Client: What stands out at this site on the target, a peptidylprolyl isomerase from Gammaproteobacteria?

Consultant: A strand glutamate, whose side chain can accept hydrogen bonds beside a hydrophobic patch. All structures and binding effects here are computed, with no experimental measurements behind them.

Client: The binder is a nanobody, and both chains are numbered sequentially.

Target: MSSEVIVAGKFVQFTYEIVDQAGQMVEKIDTPVGYVHGGNSELIPRLEQELAGHKPGDQVVMRMSPDEGFGPRREELTFTDDLDNVPPEFRHIGAEIQMHNDKGEVKTFRVSHIGDGKLTADGNHPLAGQTMTFRINVVSVREASEAEKAAEGAEEPPPTAH

Starting nanobody: QVQLVESGGGLVQAGGSLRLSCAASGSGVSSYAIGWYRQAPGKQRDFLAVISASGITRYADSVKGRFTISRDNAKNTAYLQMNSLKVEDTAVYYCAAWNLIREPKVYWGQGTQVTVSS

Predicted complex (target, then binder):
């Protein structure tokens, strides 16, 4: 059994549960998930930060408010405009509209309503506005192999592919 | 990147049944939750059901007892079994996928039409 501590360069495996504000189970993963700590994993940064310094057998509890996770539901992520101001190719429910804000950030909105000469689009995540509790169990910590370090970040084509 | 393709929509009489499929492809799709939504003309998108990567299900009150979500991880496919269909179930049905431990991003399918006639 390794008693190694989670620091950069370690390959970490963990299991986790996620519950909502009402205590209802949202996800329960009993098959260990692995990542390279301090690498280019796609893990939520807050989750990797919370795991730092822990060791096998530790349980980590992390509460993510809407601001820290999928965000609160926000009126600026919902817009309504006159239908005539919307290009014709987007005048249907389910159309995806990319918008730039004043800071140049691109956001994708999905048309959710058309009526009374107006179009409404919603860019909120389906879980926006929810506080989630993550319960993480650290299963193993070891030095990452060179293959494991190389596999993180961008996905590479298989060497014997097509 | 995850891609979703819905299928199984069509015309059905009230009281009938229909099974929708959401085929997912891409890296790590078995670790994604898959949800079903619908949108009728002139209405907002309604949540219907979600199944987590581990198989935990959750339903909107409006469809409890009539709709059942399931998944087959060997085929990377989620299903929505819709029974006792009503005219008000007429809509475009969309599947969506997300992973709660990765950077927030929701993938959507293009939708499949379900029309329930009286």
């Amino acid at each position: 059994m390794s008693s190694e501590v989670i620091v950069a360069g370690k390959f970490v495996q963990f299991t986790y549960e996620i519950v909502d504000q009402a205590g209802q189970m949202v996800e329960k993963i009993d098959t260990p998930v692995g990542y390279v700590h301090g690498g280019n994993s796609e893990l939520i940064p807050r989750l990797e930060q919370e795991l730092a310094g822990h060791k096998p057998g530790d349980q980590v509890v992390m509460r993510m408010s809407p601001d820290e996770g999928f965000g609160p539901r926000r009126e600026e992520l919902t817009f309504t405009d006159d239908l005539d101001n919307v290009p014709p190719e987007f005048r249907h429910i389910g159309a995806e509209i990319q918008m730039h804000n004043d800071k140049g950030e691109v956001k994708t909105f999905r048309v959710s309503h058309i009526g009374d000469g107006k179009l409404t689009a919603d860019g909120n995540h389906p879980l926006a506005g929810q506080t989630m509790t993550f319960r993480i169990n650290v299963v193993s910590v070891r030095e990452a192999s060179e293959a494991e370090k190389a596999a993180e970040g961008a996905e590479e084509p298989p060497p014997t592919a097509h | 990147q995850v891609q979703l393709v819905e299928s199984g929509g069509g015309l059905v009489q009230a009281g009938g049944s229909l099974r929708l499929s959401c085929a997912a492809s891409g890296s790590g799709v078995s670790s994604y939750a898959i949800g079903w939504y619908r949108q009728a003309p002139g209405k907002q998108r309604d949540f219907l059901a979600v199944i987590s990567a581990s198989g935990i299900t959750r339903y909107a009150d409006s469809v409890k007892g009539r709709f059942t979500i399931s998944r087959d991880n060997a085929k990377n496919t989620a299903y929505l079994q819709m029974n006792s269909l009503k005219v008000e179930d007429t809509a475009v049905y969309y599947c969506a996928a997300w992973n709660l431990i990765r950077e927030p991003k929701v993938y959507w399918g293009q939708g499949t039409q379900v029309t329930v006639s009286s």

How do they meet?

Consultant: That glutamate is the target's E27, hydrogen-bonded by the nanobody's S52, A53 and S54 in CDR2. CDR3 puts L100 and I101 against the hydrophobic patch.

Client: Take I101->M and R102->K in CDR3. I101 packs against the target's F14, Y16, L43, L47 and F134, and R102 forms a salt bridge with E42.

Consultant: This variant is predicted to bind better and becomes the baseline. In a shifted pose, M101 loses L43 but keeps the rest, including a backbone hydrogen bond to I44. K102 retains the salt bridge and adds packing on E42, which may help, though the changes aren't separated.

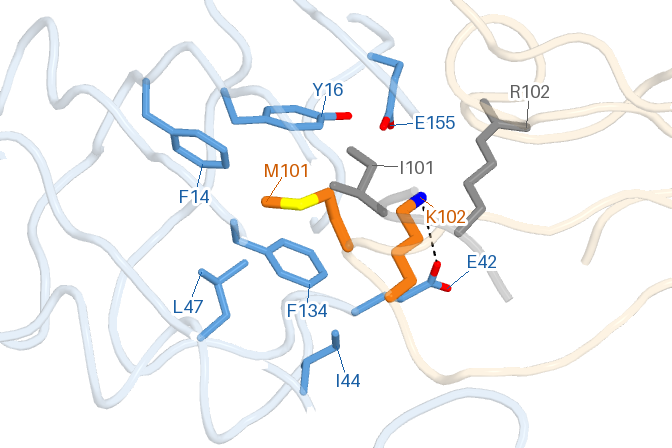
I101->M and R102->K near the target's F14, Y16 and E42, with old side chains gray, new ones orange and target residues blue. The close-ups each come from a single predicted structure, whose polar contacts are dashed; the text follows the consensus of the predictions, so the two can differ.

Client: What about S27->W and Y32->P in CDR1, with L100->W? S27 grazes the target's E156, Y32 grazes E42, and L100 lies against I18, F70, L127, M132 and F134.

Consultant: The calculation strongly disfavors it. Neither new CDR1 residue holds a contact, and W100 gains V26 but loses L127 and F134. Tryptophan may fit poorly, or proline may distort CDR1.

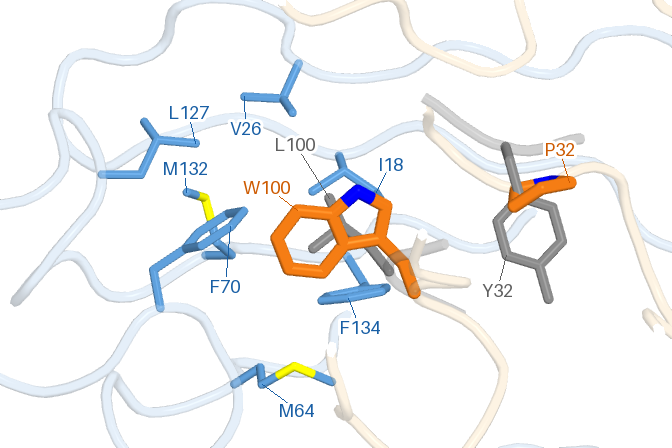
L100->W and Y32->P, with the target's I18, V26 and F70.

Client: And S54->R with I56->P in CDR2? S54 hydrogen-bonds to the target's E27 and K28 backbone, while I56 rests on M25 and E27.

Consultant: That is a much poorer predicted binder, with no reliable pose. Arginine could complement E27's charge, but probably cannot reproduce serine's short-range bonds, and proline may bend the loop.

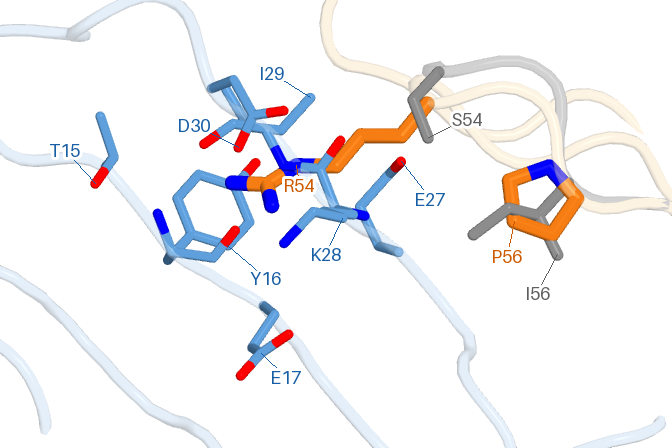
S54->R and I56->P overlaid on the baseline pose, near the target's E27 and K28.

Client: Suppose I56->L comes with S31->P, in CDR1, where serine has no lasting contact?

Consultant: It is predicted to bind far worse. L56 still touches M25 and E27, and P31 makes no steady contact. The pose moves, bringing the nanobody's R45 near the target's like-charged R110 and taking L100 off F134. Proline may reshape CDR1, but the cause is unclear.

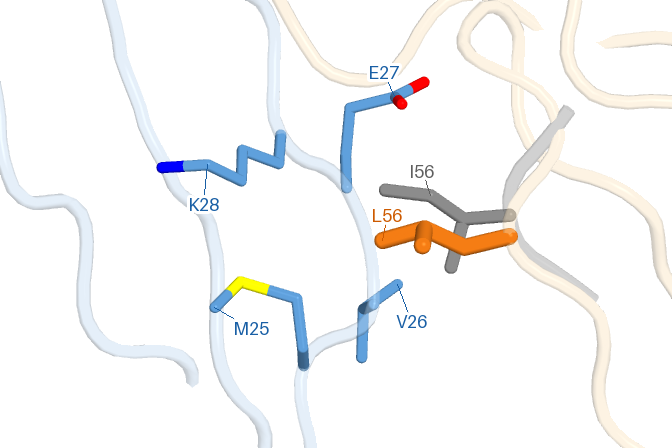
I56->L by the target's M25 and E27, with the old binder overlaid on the new pose.

Client: How about S52->G, K102->R and V106->S? S52 bonds to the target's E27, K102 pairs with E42, and CDR3's V106 touches F70.

Consultant: Together they are expected to hurt badly, and no dependable pose emerges. Arginine paired with E42 in the starting design, so losing S52's hydroxyl or V106's hydrophobic surface is the likelier cause.

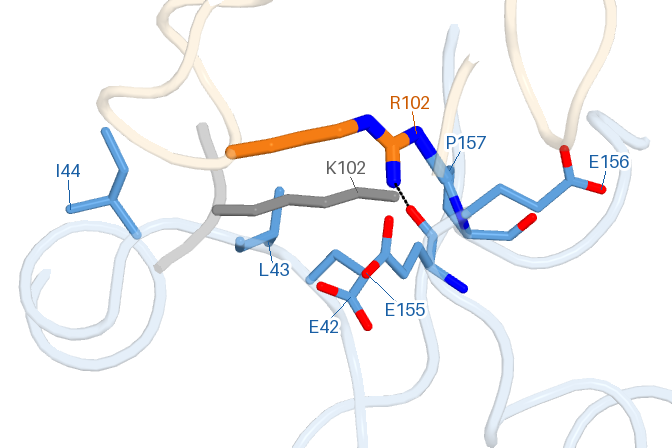
K102->R near the target's E42, L43 and I44.

Client: Consider S27->E, W98->V and L100->V. S27 skims the target's E156, CDR3's W98 covers F70 and H125, and L100 sits in the hydrophobic patch.

Consultant: The calculation disfavors this set. V98 has no stable contact and V100 keeps only F134, suggesting valine is too short. The nanobody's new E27 also approaches the target's E42, where like charges may repel.

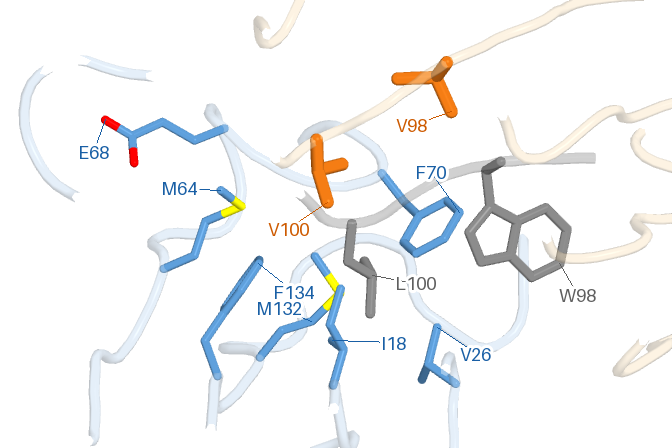
L100->V and W98->V, with the target's I18, F70 and F134.

Client: What of S27->T and I56->T, where serine brushes the target's E156 and isoleucine packs on M25 and E27?

Consultant: Predicted binding is much worse, without a trustworthy pose. Threonine keeps isoleucine's branching but is smaller and polar, so it may cover M25 poorly. The CDR1 change could also contribute.

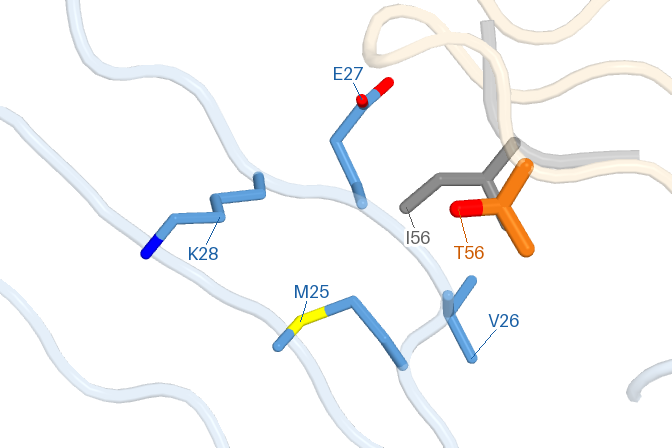
I56->T overlaid on the baseline pose, beside the target's M25 and E27.

Client: Then R58->W with L100->F? R58, in CDR2, makes a salt bridge to the target's D20, and L100 reaches M132 and F134, among others.

Consultant: This is a poorer predicted binder. W58 trades the salt bridge for packing on Q24, a plausible cost. F100 gains V26 and E27 but leaves M132 and F134, so either change could be responsible.

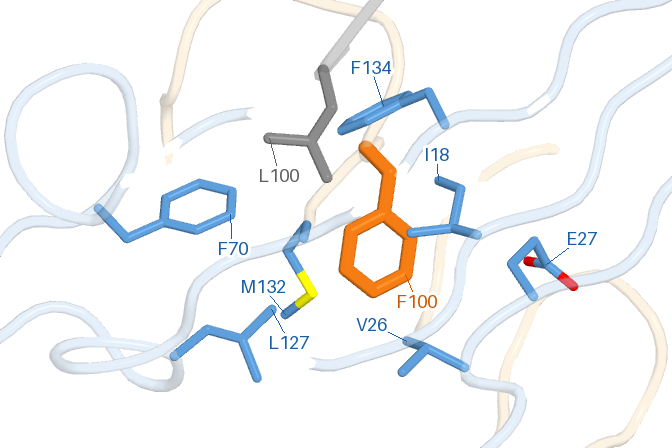
L100->F among the target's I18, V26, F70 and L127.

Client: How do S52->T, R58->M and P104->L fare? The old residues meet the target's E27, D20 and, from CDR3, G69, respectively.

Consultant: They are strongly disfavored by the calculation, which finds no convincing pose. Methionine cannot form the salt bridge, threonine's methyl may crowd E27, and losing proline may loosen CDR3.

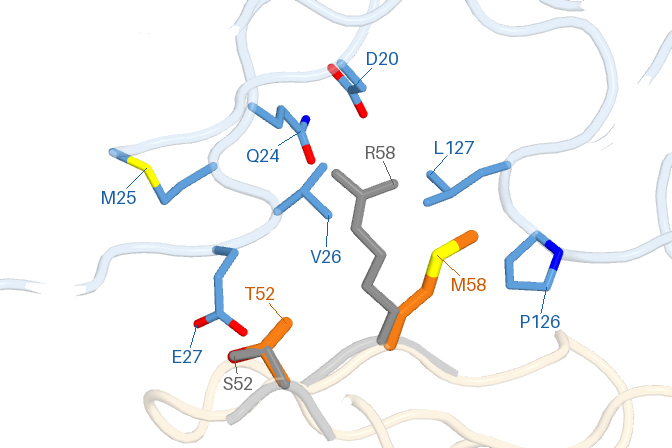
R58->M and S52->T overlaid on the baseline pose, near the target's D20 and E27.

Client: And S31->V with S52->Y? S31 has no steady partner, and S52 bonds to the target's E27.

Consultant: The pair is expected to hurt. V31 reaches I29, and Y52 packs on V26 and E27 without the hydrogen bond. S54 also loses its bond to K28's backbone, so the ring probably displaces CDR2.

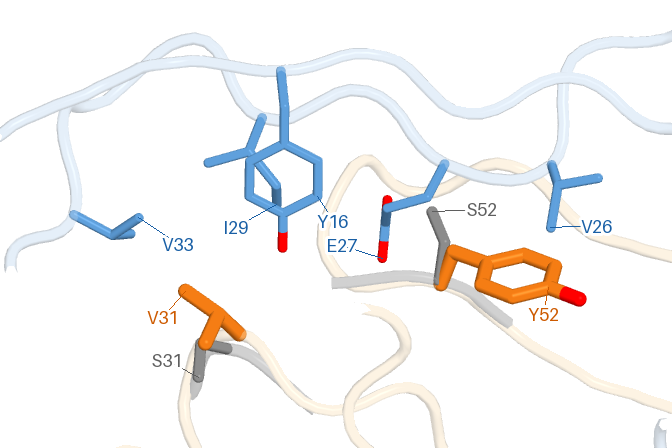
S52->Y and S31->V near the target's E27 and I29, with the old binder overlaid on the new pose.

Client: What if S52->T joins L100->I and P104->E? That alters contacts with the target's E27, the hydrophobic patch and G69.

Consultant: The variant is predicted to bind far worse and has no credible pose. Both variants containing T52 behave this way, which casts suspicion on it, although isoleucine's branching or the added negative charge could also matter.

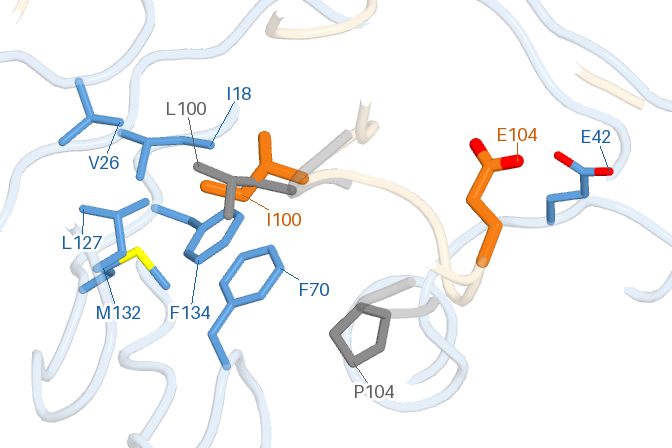
L100->I and P104->E overlaid on the baseline pose, with the target's I18, E42 and F70.

Client: Take S31->G and L100->Y, where serine holds no contact and leucine touches the target's I18, F70, L127, M132 and F134.

Consultant: Predicted binding is about the same, so the baseline stays. G31 remains unengaged. Y100 keeps I18 and L127 and exchanges the others for V26 and E27, so gains and losses may cancel.

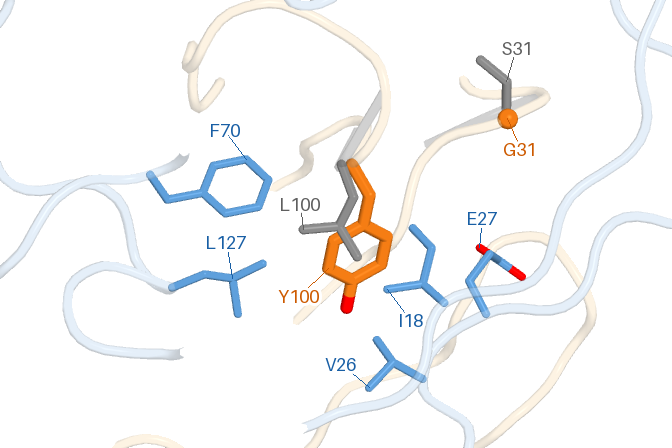
S31->G and L100->Y, with the target's I18, V26 and E27 and the old binder overlaid on the new pose.

Client: And L100->Y with M101->I and E103->K? L100 and M101 occupy the hydrophobic patch, while CDR3's E103 only brushes the target's E42 and I44.

Consultant: The calculation favors this variant, and all three changes enter the baseline. Y100 spans I18, V26, E27, F70, L127 and M132, and I101 regains L43. K103 packs on P45 and makes a backbone hydrogen bond with E42. Removing a negative charge near E42 plausibly helps, but no single change can take the credit.

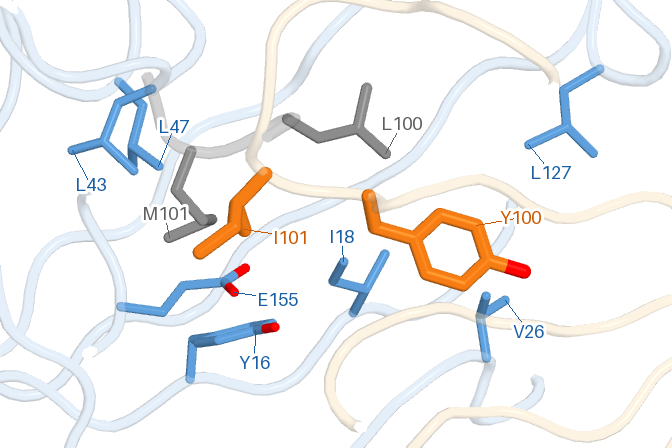
M101->I and L100->Y among the target's I18, V26, L43 and L47.

Client: From there, what about S31->R, K102->T and P104->L? S31 has no regular contact, K102 packs on the target's E42, and P104 on F70.

Consultant: It is a far poorer predicted binder, even though R31 bonds to P32's backbone and touches V33. T102 meets E42 without a positive charge, and L104 hardly reaches F70. Y100 loses M132 and K103 loses P45, suggesting CDR3 sits less well.

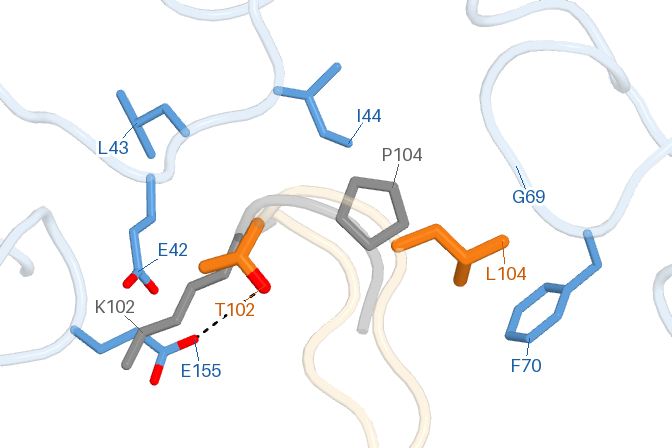
K102->T and P104->L near the target's E42 and F70, with the old binder overlaid on the new pose.

Client: How about S52->D, R58->P and Y100->A, replacing partners of the target's E27, D20 and hydrophobic patch?

Consultant: They are expected to hurt severely, and no pose is reliable. Aspartate probably repels E27, proline forfeits the salt bridge, and alanine removes the ring's broad packing.

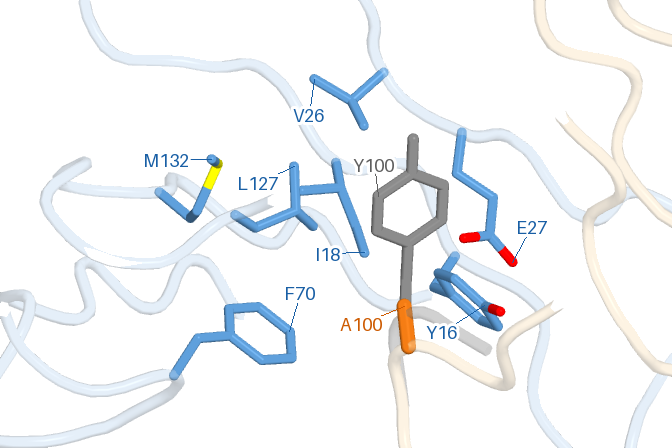
Y100->A among the target's I18, V26, F70 and L127.

Client: Consider S31->I, S54->T and I101->L. S31 is unengaged, S54 bonds to the target's E27 and K28, and I101's contacts include L43.

Consultant: Predicted binding is far worse. I31 grazes E27 and E155, T54 loses the bond from its backbone to E27, and L101 loses L43. Since M101 also lacked L43 in a favored variant, these modest losses don't readily explain the drop.

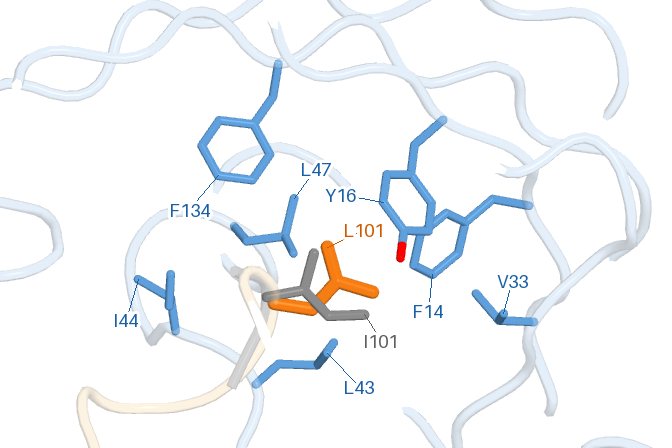
I101->L among the target's F14, Y16, L43 and L47.

Client: And A53->Y with Y100->L? A53's backbone bonds to the target's E27, and Y100 spreads across the patch.

Consultant: This one is predicted to bind worse. Y53 keeps the bond and adds I29, but L100 holds only I18 and E27, and I101 loses F134. Leucine packed more widely in earlier designs, so the shifted pose may matter as much as its size.

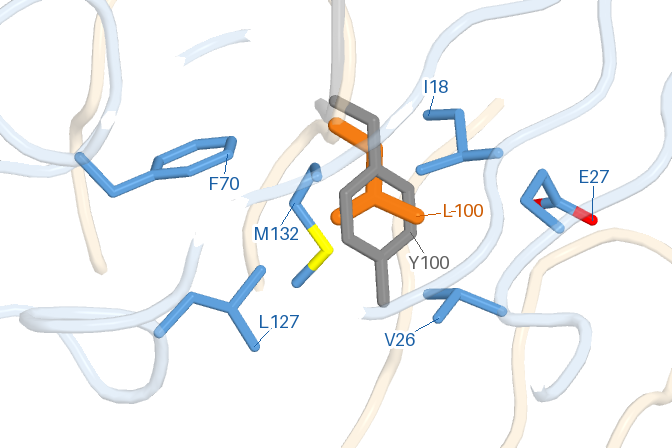
Y100->L near the target's I18, E27 and F70.

Client: What about S52->D and N99->I? S52 bonds to the target's E27, and CDR3's N99 has no persistent contact.

Consultant: The calculation heavily disfavors them and settles on no reliable pose. Repulsion between D52 and E27 is again the likely explanation, though N99 might support the loop's shape.

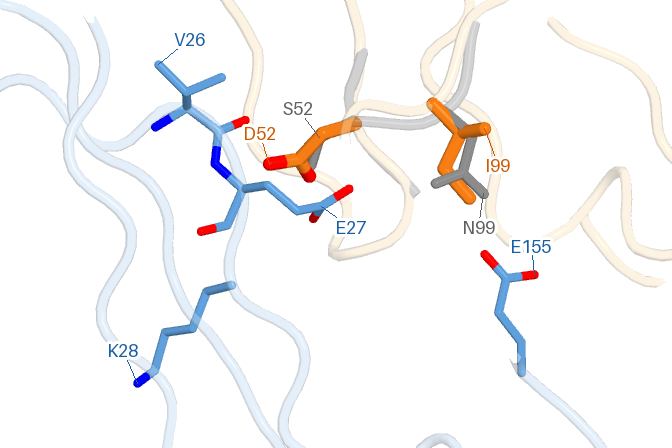
S52->D and N99->I overlaid on the baseline pose, near the target's E27 and K28.

Client: Which design comes out best overall?

Consultant: The one differing from the start by L100->Y, R102->K and E103->K. It is predicted to bind far better than the starting nanobody, with moderate confidence in the modelled interface.

Its sequence: QVQLVESGGGLVQAGGSLRLSCAASGSGVSSYAIGWYRQAPGKQRDFLAVISASGITRYADSVKGRFTISRDNAKNTAYLQMNSLKVEDTAVYYCAAWNYIKKPKVYWGQGTQVTVSS

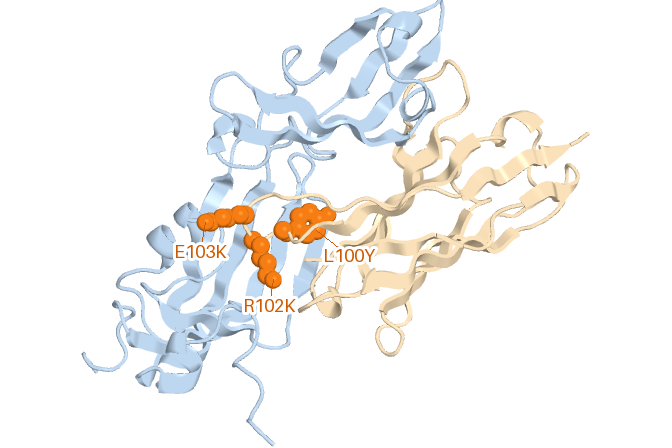
The final complex, with the target pale blue, the binder pale orange and the changed side chains as orange spheres.

Client: So what does this target want from a binder?

Consultant: In CDR2, the predictions favor small hydrogen-bonding serines at 52 and 54 around the target's E27, isoleucine at 56 against M25, and arginine at 58 opposite D20. In CDR3, they favor tyrosine at 100 across the hydrophobic patch, and isoleucine or methionine at 101 against F14, Y16, L47 and F134, with its backbone bonded to I44. Lysines at 102 and 103 suit the region around E42, while W98 and P104 add packing.

They disfavor acidic side chains near the target's E27 or E42, small residues at binder position 100, new prolines in CDR1 or CDR2, and replacing S52. Because the changes came in groups, each single-position preference remains an inference.